# Designing an antibody Fv against a conserved phage C-terminal domain-containing protein from Lactobacillus helveticus

Target sequence: AYNGFNLDYQVDQLHKMLNSKTGKHYPITNQRPLIEQRLKEGFTLYDFEKAIDYLIQHQQEISLNDLIVHLPDYLNKINSN

Starting Fv, numbered sequentially along each chain: VH: QVQLVQSGAEVKKPGSSVKVSCKASGGTISDFLLSWVRQAPGQGLEWMGWIRPKYGLTNYAQKFQGRVIITADESSNTAYMELNSLKSEDTAVYYCAKAALFEYYGGKLVDEEVEDIWGQGTMVTVSS VL: DIVLTQTPLSLPVSLGDQASISCRSSQSLVDYGGNTFLHWYLQKPGQSPKLLIYKVSNRASGVPDRFSGSGSGTDFTLKISRVEAEDLGVYFCSQTDFSFTLTFGAGTKLELK

Predicted structure:
Amino acid sequence: AYNGFNLDYQVDQLHKMLNSKTGKHYPITNQRPLIEQRLKEGFTLYDFEKAIDYLIQHQQEISLNDLIVHLPDYLNKINSN
Amino acid sequence: QVQLVQSGAEVKKPGSSVKVSCKASGGTISDFLLSWVRQAPGQGLEWMGWIRPKYGLTNYAQKFQGRVIITADESSNTAYMELNSLKSEDTAVYYCAKAALFEYYGGKLVDEEVEDIWGQGTMVTVSS
Amino acid sequence: DIVLTQTPLSLPVSLGDQASISCRSSQSLVDYGGNTFLHWYLQKPGQSPKLLIYKVSNRASGVPDRFSGSGSGTDFTLKISRVEAEDLGVYFCSQTDFSFTLTFGAGTKLELK
Repeated sequence: AYNGFNLDYQVDQLHKMLNSKTGKHYPITNQRPLIEQRLKEGFTLYDFEKAIDYLIQHQQEISLNDLIVHLPDYLNKINSN
Repeated sequence: QVQLVQSGAEVKKPGSSVKVSCKASGGTISDFLLSWVRQAPGQGLEWMGWIRPKYGLTNYAQKFQGRVIITADESSNTAYMELNSLKSEDTAVYYCAKAALFEYYGGKLVDEEVEDIWGQGTMVTVSS
Repeated sequence: DIVLTQTPLSLPVSLGDQASISCRSSQSLVDYGGNTFLHWYLQKPGQSPKLLIYKVSNRASGVPDRFSGSGSGTDFTLKISRVEAEDLGVYFCSQTDFSFTLTFGAGTKLELK
């Protein structure tokens, strides 16, 4: 089995970050495996933070699923400006 | 009971590369987050990067990006740090370290045993 | 990038003195779960650094109770209530962020007057 204790920490930090920045209470249980997969691909909590801040700055409502699935696309937009 | 034993001192010329090994015992390196930290003579500690062997992930300090390569070999339970294009400023003691660990279960930190483990250090001298 | 600023850089003492070392962070070290991963190390001459205090105020195993840590947010302090000869060396503060990068302060050398 994977050493899940660091992944659990990072997923829980992302969850708290998202709730704190948006003022909402996102359900996360169904998305946890997708978040873990992004982290295993080498994306960081800083990458998620940038994407969340970008979406808030552009006054877009955040869907957790869309954030995870389109994380690379958001980062490309951020890096190209 | 985790121990980290590093390879011996090296003397290198500018422009060359060095590869320092860090062999673990009493634990499996695949389960670690293993950092490399260096210390020039009379100077402070400088983080170079970490490796998470289980996921094949590395993270390098920006100062060393492009010059440092951190790897692990699970079959020998050994991590490696390679520093390329050496300069005299790279003269330092290089440490591998398994940082102080906090277990994370059920959404909370569990402080079971908090003592980080450092290798003994490897002196790398770069001289013309 | 997080910068840790230690003061003083050199702290001359007599044995038995109280010593106090400051570490200031360029930004808050509190993570989203309320954790603060700010640590203190002692490095004696010719040795690897050794953990003294973890998460601001918790003593590592085997560390005498004359060592104490305090602080929050950006301002942190290590105190030694009565300095002994074995306490001499260089003290570093360190932080671990939520992506597990490390930052060290420049160090404070505790030395005899």

All structures and binding outcomes here are computed predictions, and none comes from an experiment.

## Mutant 1

Does the heavy-chain p.Leu33Asp mutant hold the target more tightly?

Prediction: Seemingly yes. In CDR-H1, leucine makes no steady contact, whereas aspartate rests against target Gly4 and Phe5 and hydrogen-bonds to the Phe5 backbone. An exposed loop backbone probably suits a polar partner. This becomes the running best.

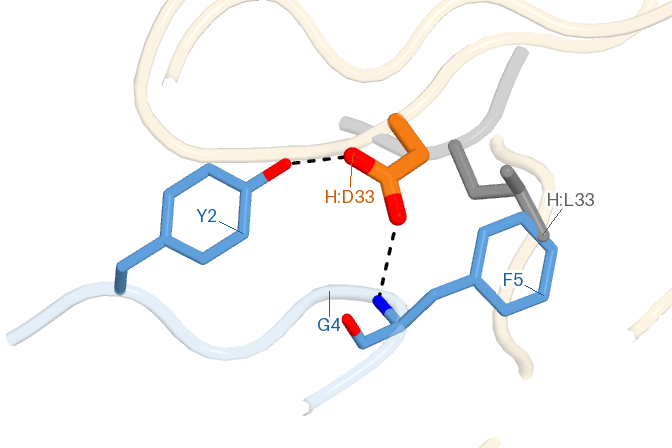
Heavy-chain p.Leu33Asp beside target Tyr2, Gly4 and Phe5, with the old side chain gray, the new one orange and the target blue. Each close-up shows one of several predicted models, with close polar atoms joined by dashes; the description keeps to bonds found in a majority of the models.

## Mutant 2

Do heavy-chain p.Asp33Gly, p.Tyr55Asn and p.Tyr104Gly make the association less stable?

Prediction: Yes, much less, and no reliable pose emerges. The mutations remove Asp33, shrink the CDR-H2 residue touching target Leu7 and Lys40, and delete the CDR-H3 ring lying against target Asn6, Asp8, Tyr9 and Asp12. Any of these could matter. The running best stays.

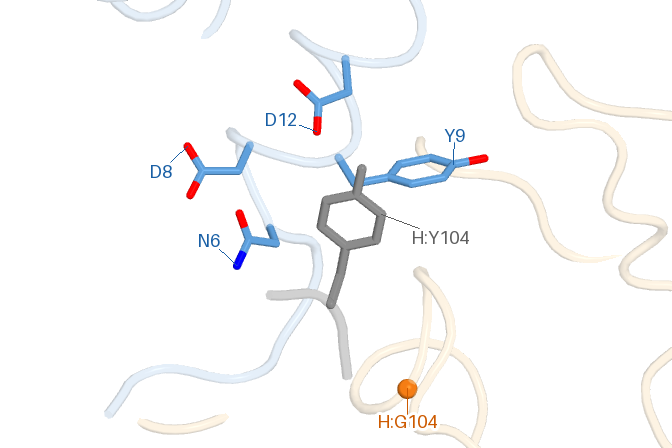
Heavy-chain p.Tyr104Gly, overlaid on the earlier pose, with target Asn6, Asp8, Tyr9 and Asp12.

## Mutant 3

Would light-chain p.Gly33Ile and p.Phe100Leu help or hurt the interaction?

Prediction: Help. In CDR-L1, glycine only grazes the target helix, while isoleucine covers its Tyr9, Asp12 and Gln13, plausibly filling empty space. CDR-L3 position 100 trades target Phe5, Tyr9 and Gln10 for Ala1 and Gly4. The binder shifts, gaining hydrogen bonds from light-chain Asn35 and Ser99. Credit cannot be divided, and both mutations join the running best.

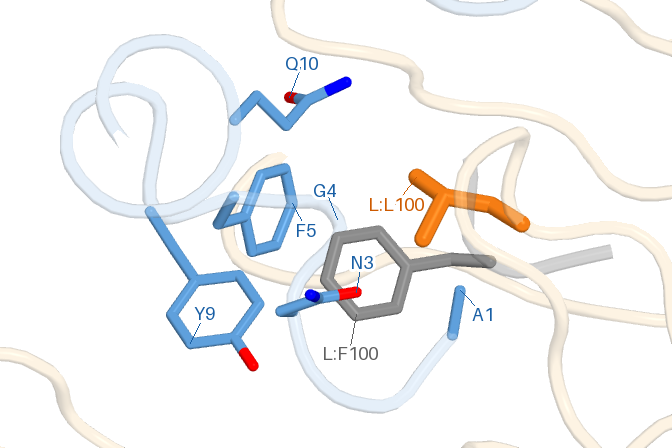
Light-chain p.Phe100Leu with target Ala1, Gly4, Phe5, Tyr9 and Gln10.

## Mutant 4

Do light-chain p.Ile33Gly and p.Thr96Glu tighten the hold?

Prediction: Seemingly not; the grip loosens. Glycine gives up isoleucine's packing on the target helix, and CDR-L3 position 96 loses its faint touch on target Tyr2. The pose moves and both newly gained hydrogen bonds disappear. This fits a useful role for isoleucine, though glutamate may share the blame. Neither mutation is kept.

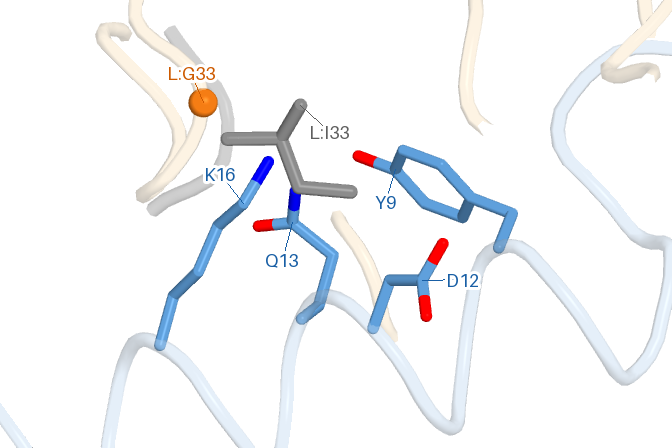
Light-chain p.Ile33Gly with target Tyr9, Asp12, Gln13 and Lys16.

## Mutant 5

Does light-chain p.Asp97Gly destabilize the association?

Prediction: No, stability is about the same. This CDR-L3 aspartate's packing and hydrogen bond with target Tyr46 vanish, as does the bond from light-chain Ser99. New contacts with target Phe5 and Glu49 may compensate, or those bonds may be worth little. The running best keeps aspartate.

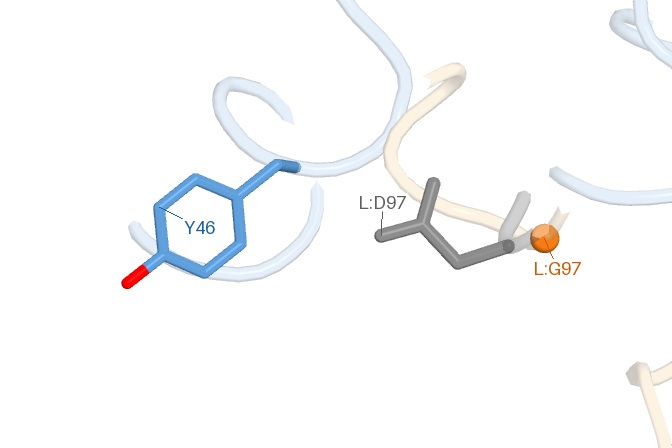
Light-chain p.Asp97Gly with target Tyr46.

## Mutant 6

Would light-chain p.Ser99Gly help or hurt?

Prediction: Hurt, badly, leaving no dependable pose. This CDR-L3 serine touches target Tyr46 and hydrogen-bonds to its backbone. Mutant 5 loses that bond harmlessly, so lost packing or a floppier loop is a likelier explanation. Serine stays.

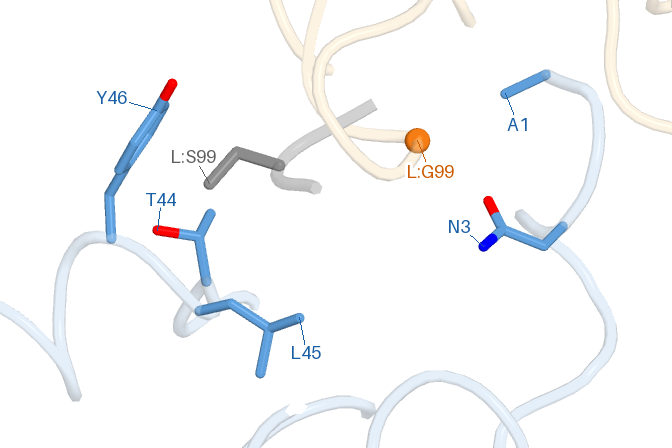
Light-chain p.Ser99Gly, overlaid on the earlier pose, with target Thr44, Leu45 and Tyr46.

## Mutant 7

Does the heavy-chain p.Tyr104Gly mutant grip more tightly?

Prediction: Seemingly not; its grip loosens greatly. Tyrosine lies against target Asp8, Tyr9 and Asp12, hydrogen-bonding to Asp12 and, through its backbone, to Asn6. Glycine keeps no steady contact, and the binder shifts. Tested alone here, this CDR-H3 tyrosine looks like an anchor, offering both a broad ring and a polar tip. It is retained.

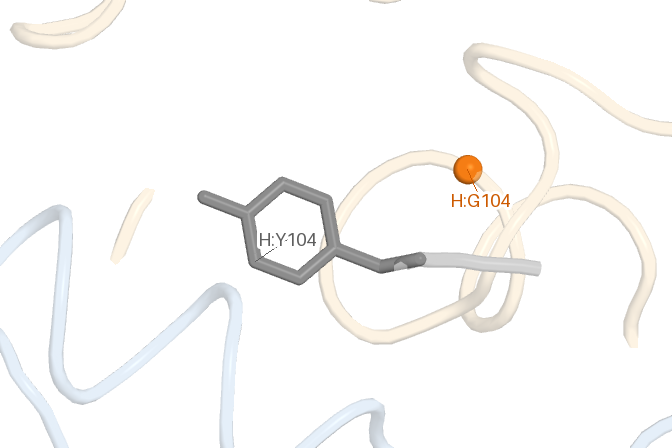
Heavy-chain p.Tyr104Gly, with the old binder overlaid on the new pose and no target residue near enough to draw.

## Mutant 8

Do heavy-chain p.Phe102Val and light-chain p.Asn35Leu and p.Phe37Arg make the complex less stable?

Prediction: Yes, far less, and its pose is uncertain. Before mutation, Phe102 in CDR-H3 meets target Tyr2, while in CDR-L1 Asn35 hydrogen-bonds to target Tyr9 and Phe37 presses against it. Losing two rings and placing a charge beside Tyr9 could each be costly. All three are discarded.

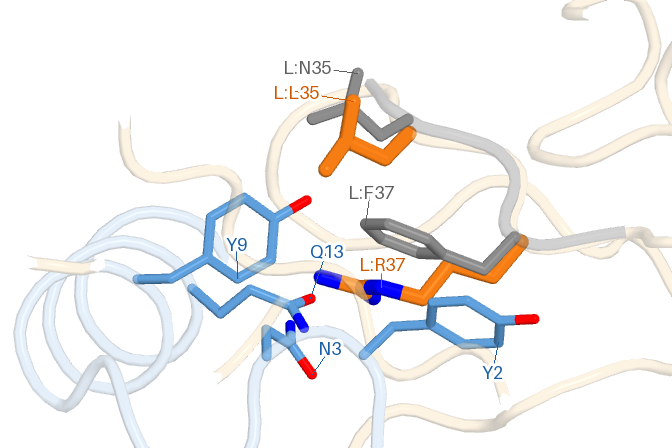
Light-chain p.Phe37Arg and p.Asn35Leu, overlaid on the earlier pose, with target Tyr2, Asn3, Tyr9 and Gln13.

## Mutant 9

Would heavy-chain p.Asp31Lys and p.Ala100Thr, with light-chain p.Tyr32Lys, help or hurt?

Prediction: Hurt, severely, with no trustworthy pose. The original CDR-H1 aspartate has no steady contact, and the CDR-H3 alanine merely brushes target Ala1 and Tyr2. The CDR-L1 tyrosine, however, covers target Lys16, Met17 and Ser20. Lysine there would sacrifice the ring and face a like charge, making it the main suspect, though untested alone. The running best stands.

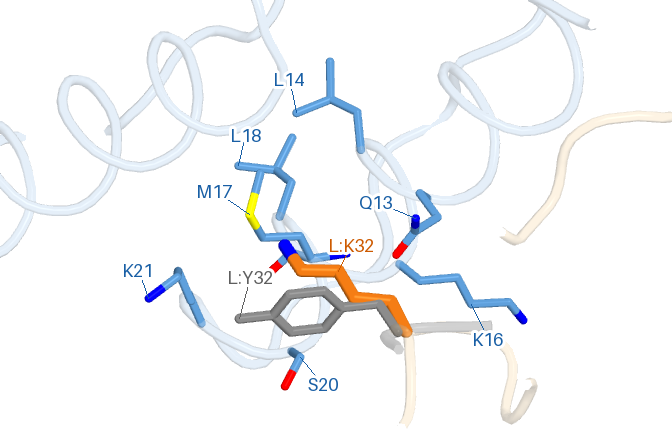
Light-chain p.Tyr32Lys, overlaid on the earlier pose, with target Gln13, Lys16, Met17, Ser20 and Lys21.

## Mutant 10

Do heavy-chain p.Asp31Ser and light-chain p.Asp31Gly strengthen the hold?

Prediction: Seemingly not; it weakens sharply, and no pose is convincing. The CDR-L1 aspartate hydrogen-bonds to target Tyr9 and touches Gln13, so its loss is the natural suspect. Yet the CDR-H1 aspartate, despite lacking steady contacts, also changes in mutant 9, so an indirect role remains possible. Both aspartates stay.

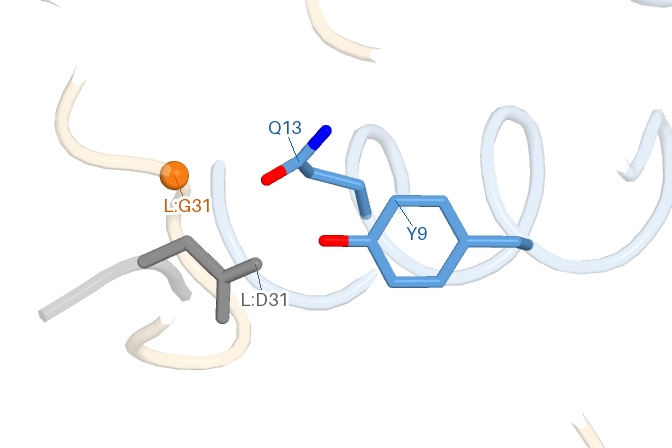
Light-chain p.Asp31Gly with target Tyr9 and Gln13.

## Mutant 11

Do heavy-chain p.Phe32Tyr and p.Phe102Gly, with light-chain p.Phe98Ser, destabilize the association?

Prediction: Yes, it becomes less stable. The new CDR-H1 tyrosine reaches target Asn3, but CDR-H3 position 102 lets go of target Tyr2. In CDR-L3, serine keeps target Leu45 and Tyr46 and adds a backbone hydrogen bond to Tyr46, while losing Gln13. The pose shifts, and lost nonpolar surface may outweigh the gains. None is carried forward.

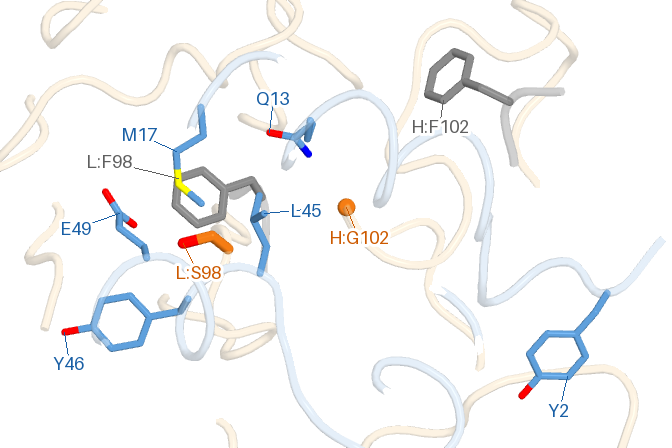
Light-chain p.Phe98Ser and heavy-chain p.Phe102Gly with target Tyr2, Gln13, Leu45 and Tyr46.

## Mutant 12

Would heavy-chain p.Ala100Phe and p.Glu103Asp, with light-chain p.Phe98Leu, help or hurt?

Prediction: Help. In CDR-H3, phenylalanine packs against target Ala1 and Tyr2, which alanine scarcely reaches, and its backbone hydrogen-bonds to Ala1. Position 103 has no steady contact either way. Light-chain Leu98 loses target Gln13 but makes the same backbone bond to Tyr46 as serine does, while staying hydrophobic beside Leu45. Either packing change could explain the gain. All three enter the running best.

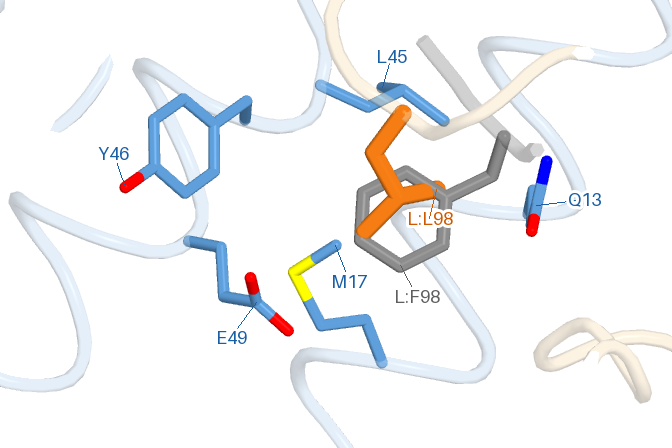
Light-chain p.Phe98Leu with target Gln13, Met17, Leu45, Tyr46 and Glu49.

## Mutant 13

Do heavy-chain p.Tyr55Val and light-chain p.Phe37Leu give a tighter hold?

Prediction: Seemingly not; the grip is far looser. Valine in CDR-H2 loses target Phe5 and Lys40, and leucine in CDR-L1 loses target Tyr2 and Tyr9. The binder moves, shedding further Tyr2 contacts. Smaller aliphatic side chains apparently lack the reach of the rings, which both stay.

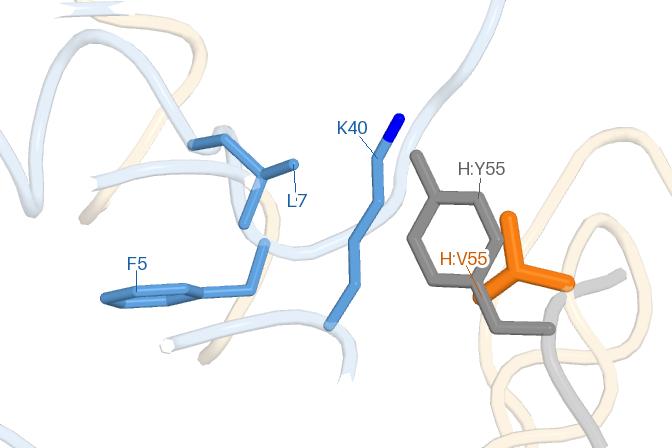
Heavy-chain p.Tyr55Val with target Phe5, Leu7 and Lys40.

## Mutant 14

Do heavy-chain p.Tyr55Leu and p.Lys98Phe, with light-chain p.Phe37Ile, make the association less stable?

Prediction: Yes, it is less stable. Leucine keeps target Lys40 but loses Phe5, isoleucine misses target Tyr2 and Tyr9, and CDR-H3 position 98 loses its backbone bond to target Ala1. The pose shifts. The retained Lys40 contact may explain why the drop is smaller than in mutant 13. The running best is unchanged.

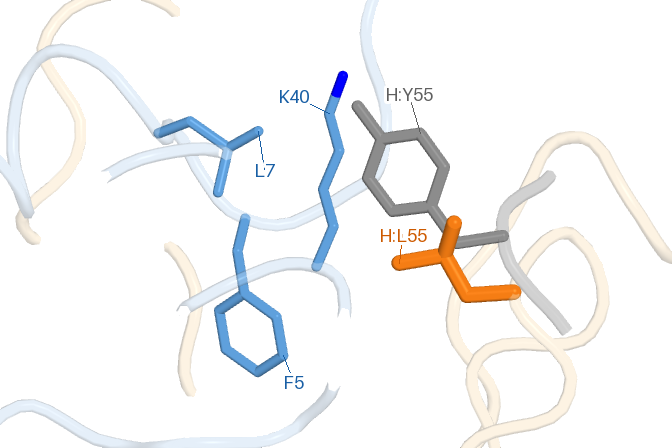
Heavy-chain p.Tyr55Leu with target Phe5, Leu7 and Lys40.

## Mutant 15

Would heavy-chain p.Arg52Tyr help or hurt?

Prediction: Neither, really. Both residues at this CDR-H2 position lie against target Phe5, but only arginine hydrogen-bonds to its backbone. A few other contacts fade, and one with target Lys21 appears. Covering Phe5 seems to matter more than the bond. Arginine remains.

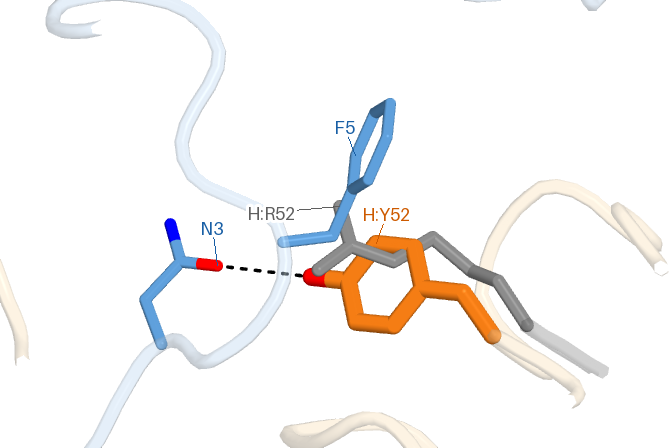
Heavy-chain p.Arg52Tyr with target Asn3 and Phe5.

## Mutant 16

Does the light-chain p.Ser99Glu mutant hold on more tightly?

Prediction: Seemingly not; its grip loosens. Glutamate keeps target Tyr46 and adds Thr44, but the binder shifts and heavy-chain contacts with target Phe5 and Tyr2 are lost. Since glycine also fares poorly, this position appears to suit a small side chain. Serine is kept.

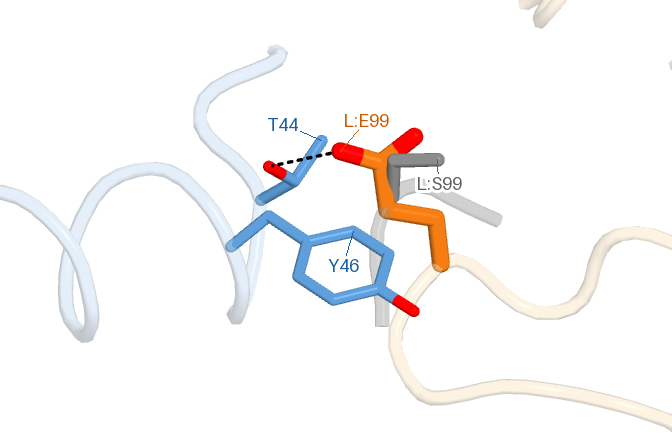
Light-chain p.Ser99Glu with target Thr44 and Tyr46.

## Mutant 17

Do light-chain p.Ile33Leu and p.Leu98Glu destabilize the complex?

Prediction: Yes, greatly. Leucine keeps isoleucine's contacts except target Lys16. Glutamate preserves those with target Leu45 and Tyr46 but brings a negative charge near target Glu49. The pose moves, and heavy-chain Trp50 and Arg52 leave target Phe5. Repulsion is a plausible cause, though not isolated. Neither mutation is adopted.

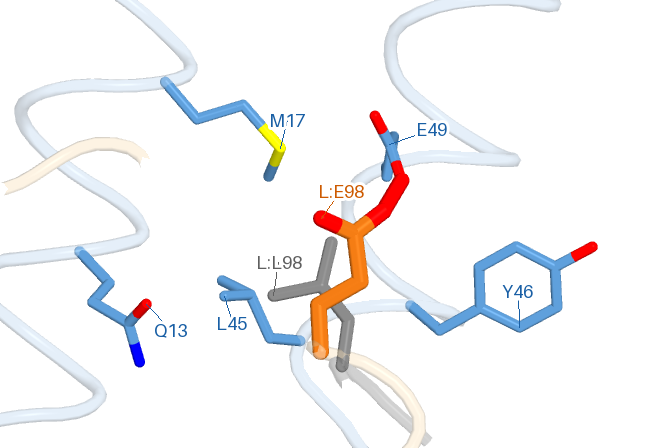
Light-chain p.Leu98Glu with target Leu45, Tyr46 and Glu49.

## Mutant 18

Would light-chain p.Asn35Tyr help or hurt?

Prediction: Neither, really. This CDR-L1 position swaps a hydrogen bond to target Tyr9 for packing against it, and either seems adequate. Two heavy-chain contacts with target Tyr2 and a bond to Phe5 also lapse, and the contacts do not explain why that costs so little. Asparagine stays.

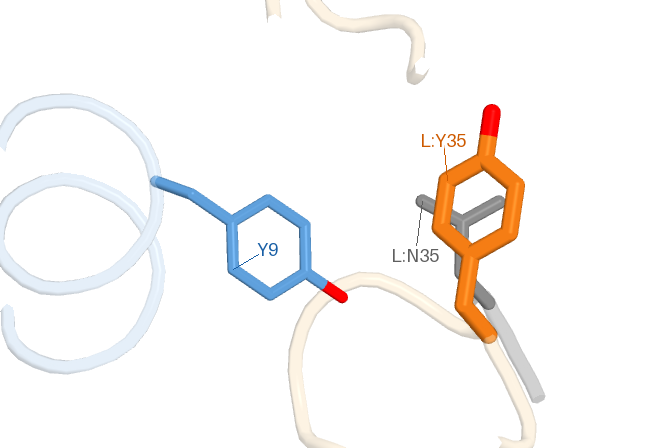
Light-chain p.Asn35Tyr with target Tyr9.

## What the target wants

Mutant 12 is the best overall, with a confidently modelled interface and far better predicted binding than the start. It carries heavy-chain p.Leu33Asp, p.Ala100Phe and p.Glu103Asp, and light-chain p.Gly33Ile, p.Phe98Leu and p.Phe100Leu.

Final sequence: VH: QVQLVQSGAEVKKPGSSVKVSCKASGGTISDFDLSWVRQAPGQGLEWMGWIRPKYGLTNYAQKFQGRVIITADESSNTAYMELNSLKSEDTAVYYCAKAFLFDYYGGKLVDEEVEDIWGQGTMVTVSS VL: DIVLTQTPLSLPVSLGDQASISCRSSQSLVDYIGNTFLHWYLQKPGQSPKLLIYKVSNRASGVPDRFSGSGSGTDFTLKISRVEAEDLGVYFCSQTDLSLTLTFGAGTKLELK

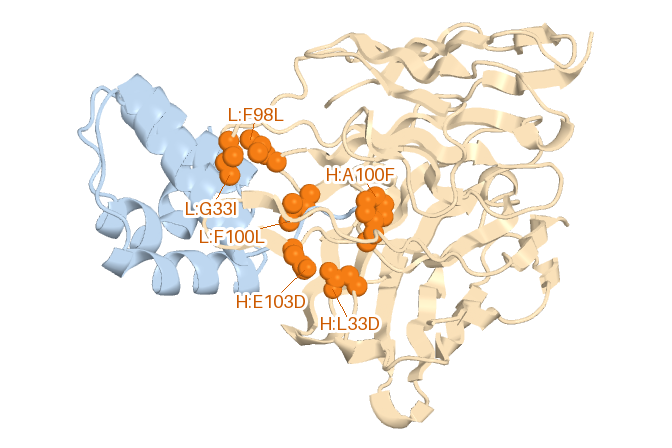
The final complex, with the target pale blue, the binder pale orange and side chains that differ from the start as orange spheres.

Along the target helix around Tyr9, the predictions most clearly favor tyrosine at heavy-chain 104, which also bonds to target Asp12. Evidence from combined mutations supports light-chain Asp31 as a hydrogen-bond acceptor, Ile33 as hydrophobic filler, and rings at light-chain 32 and 37.

At the target's N-terminal loop, they favor aspartate over leucine at heavy-chain 33; in the final model it bonds to target Asn3. Less directly, they favor aromatics at heavy-chain 55, 100 and 102 against target Phe5 and Tyr2, and leucine at light-chain 100. Beside target Leu45 and Tyr46, they favor hydrophobic leucine at light-chain 98 and small serine at 99.

Heavy-chain 52 and light-chain 35 and 97 each tolerate a substitution that removes a hydrogen bond. The predictions argue against shrinking the aromatic anchors, placing glycine or glutamate at light-chain 99, and, more tentatively, putting like charges beside target Lys16 or Glu49.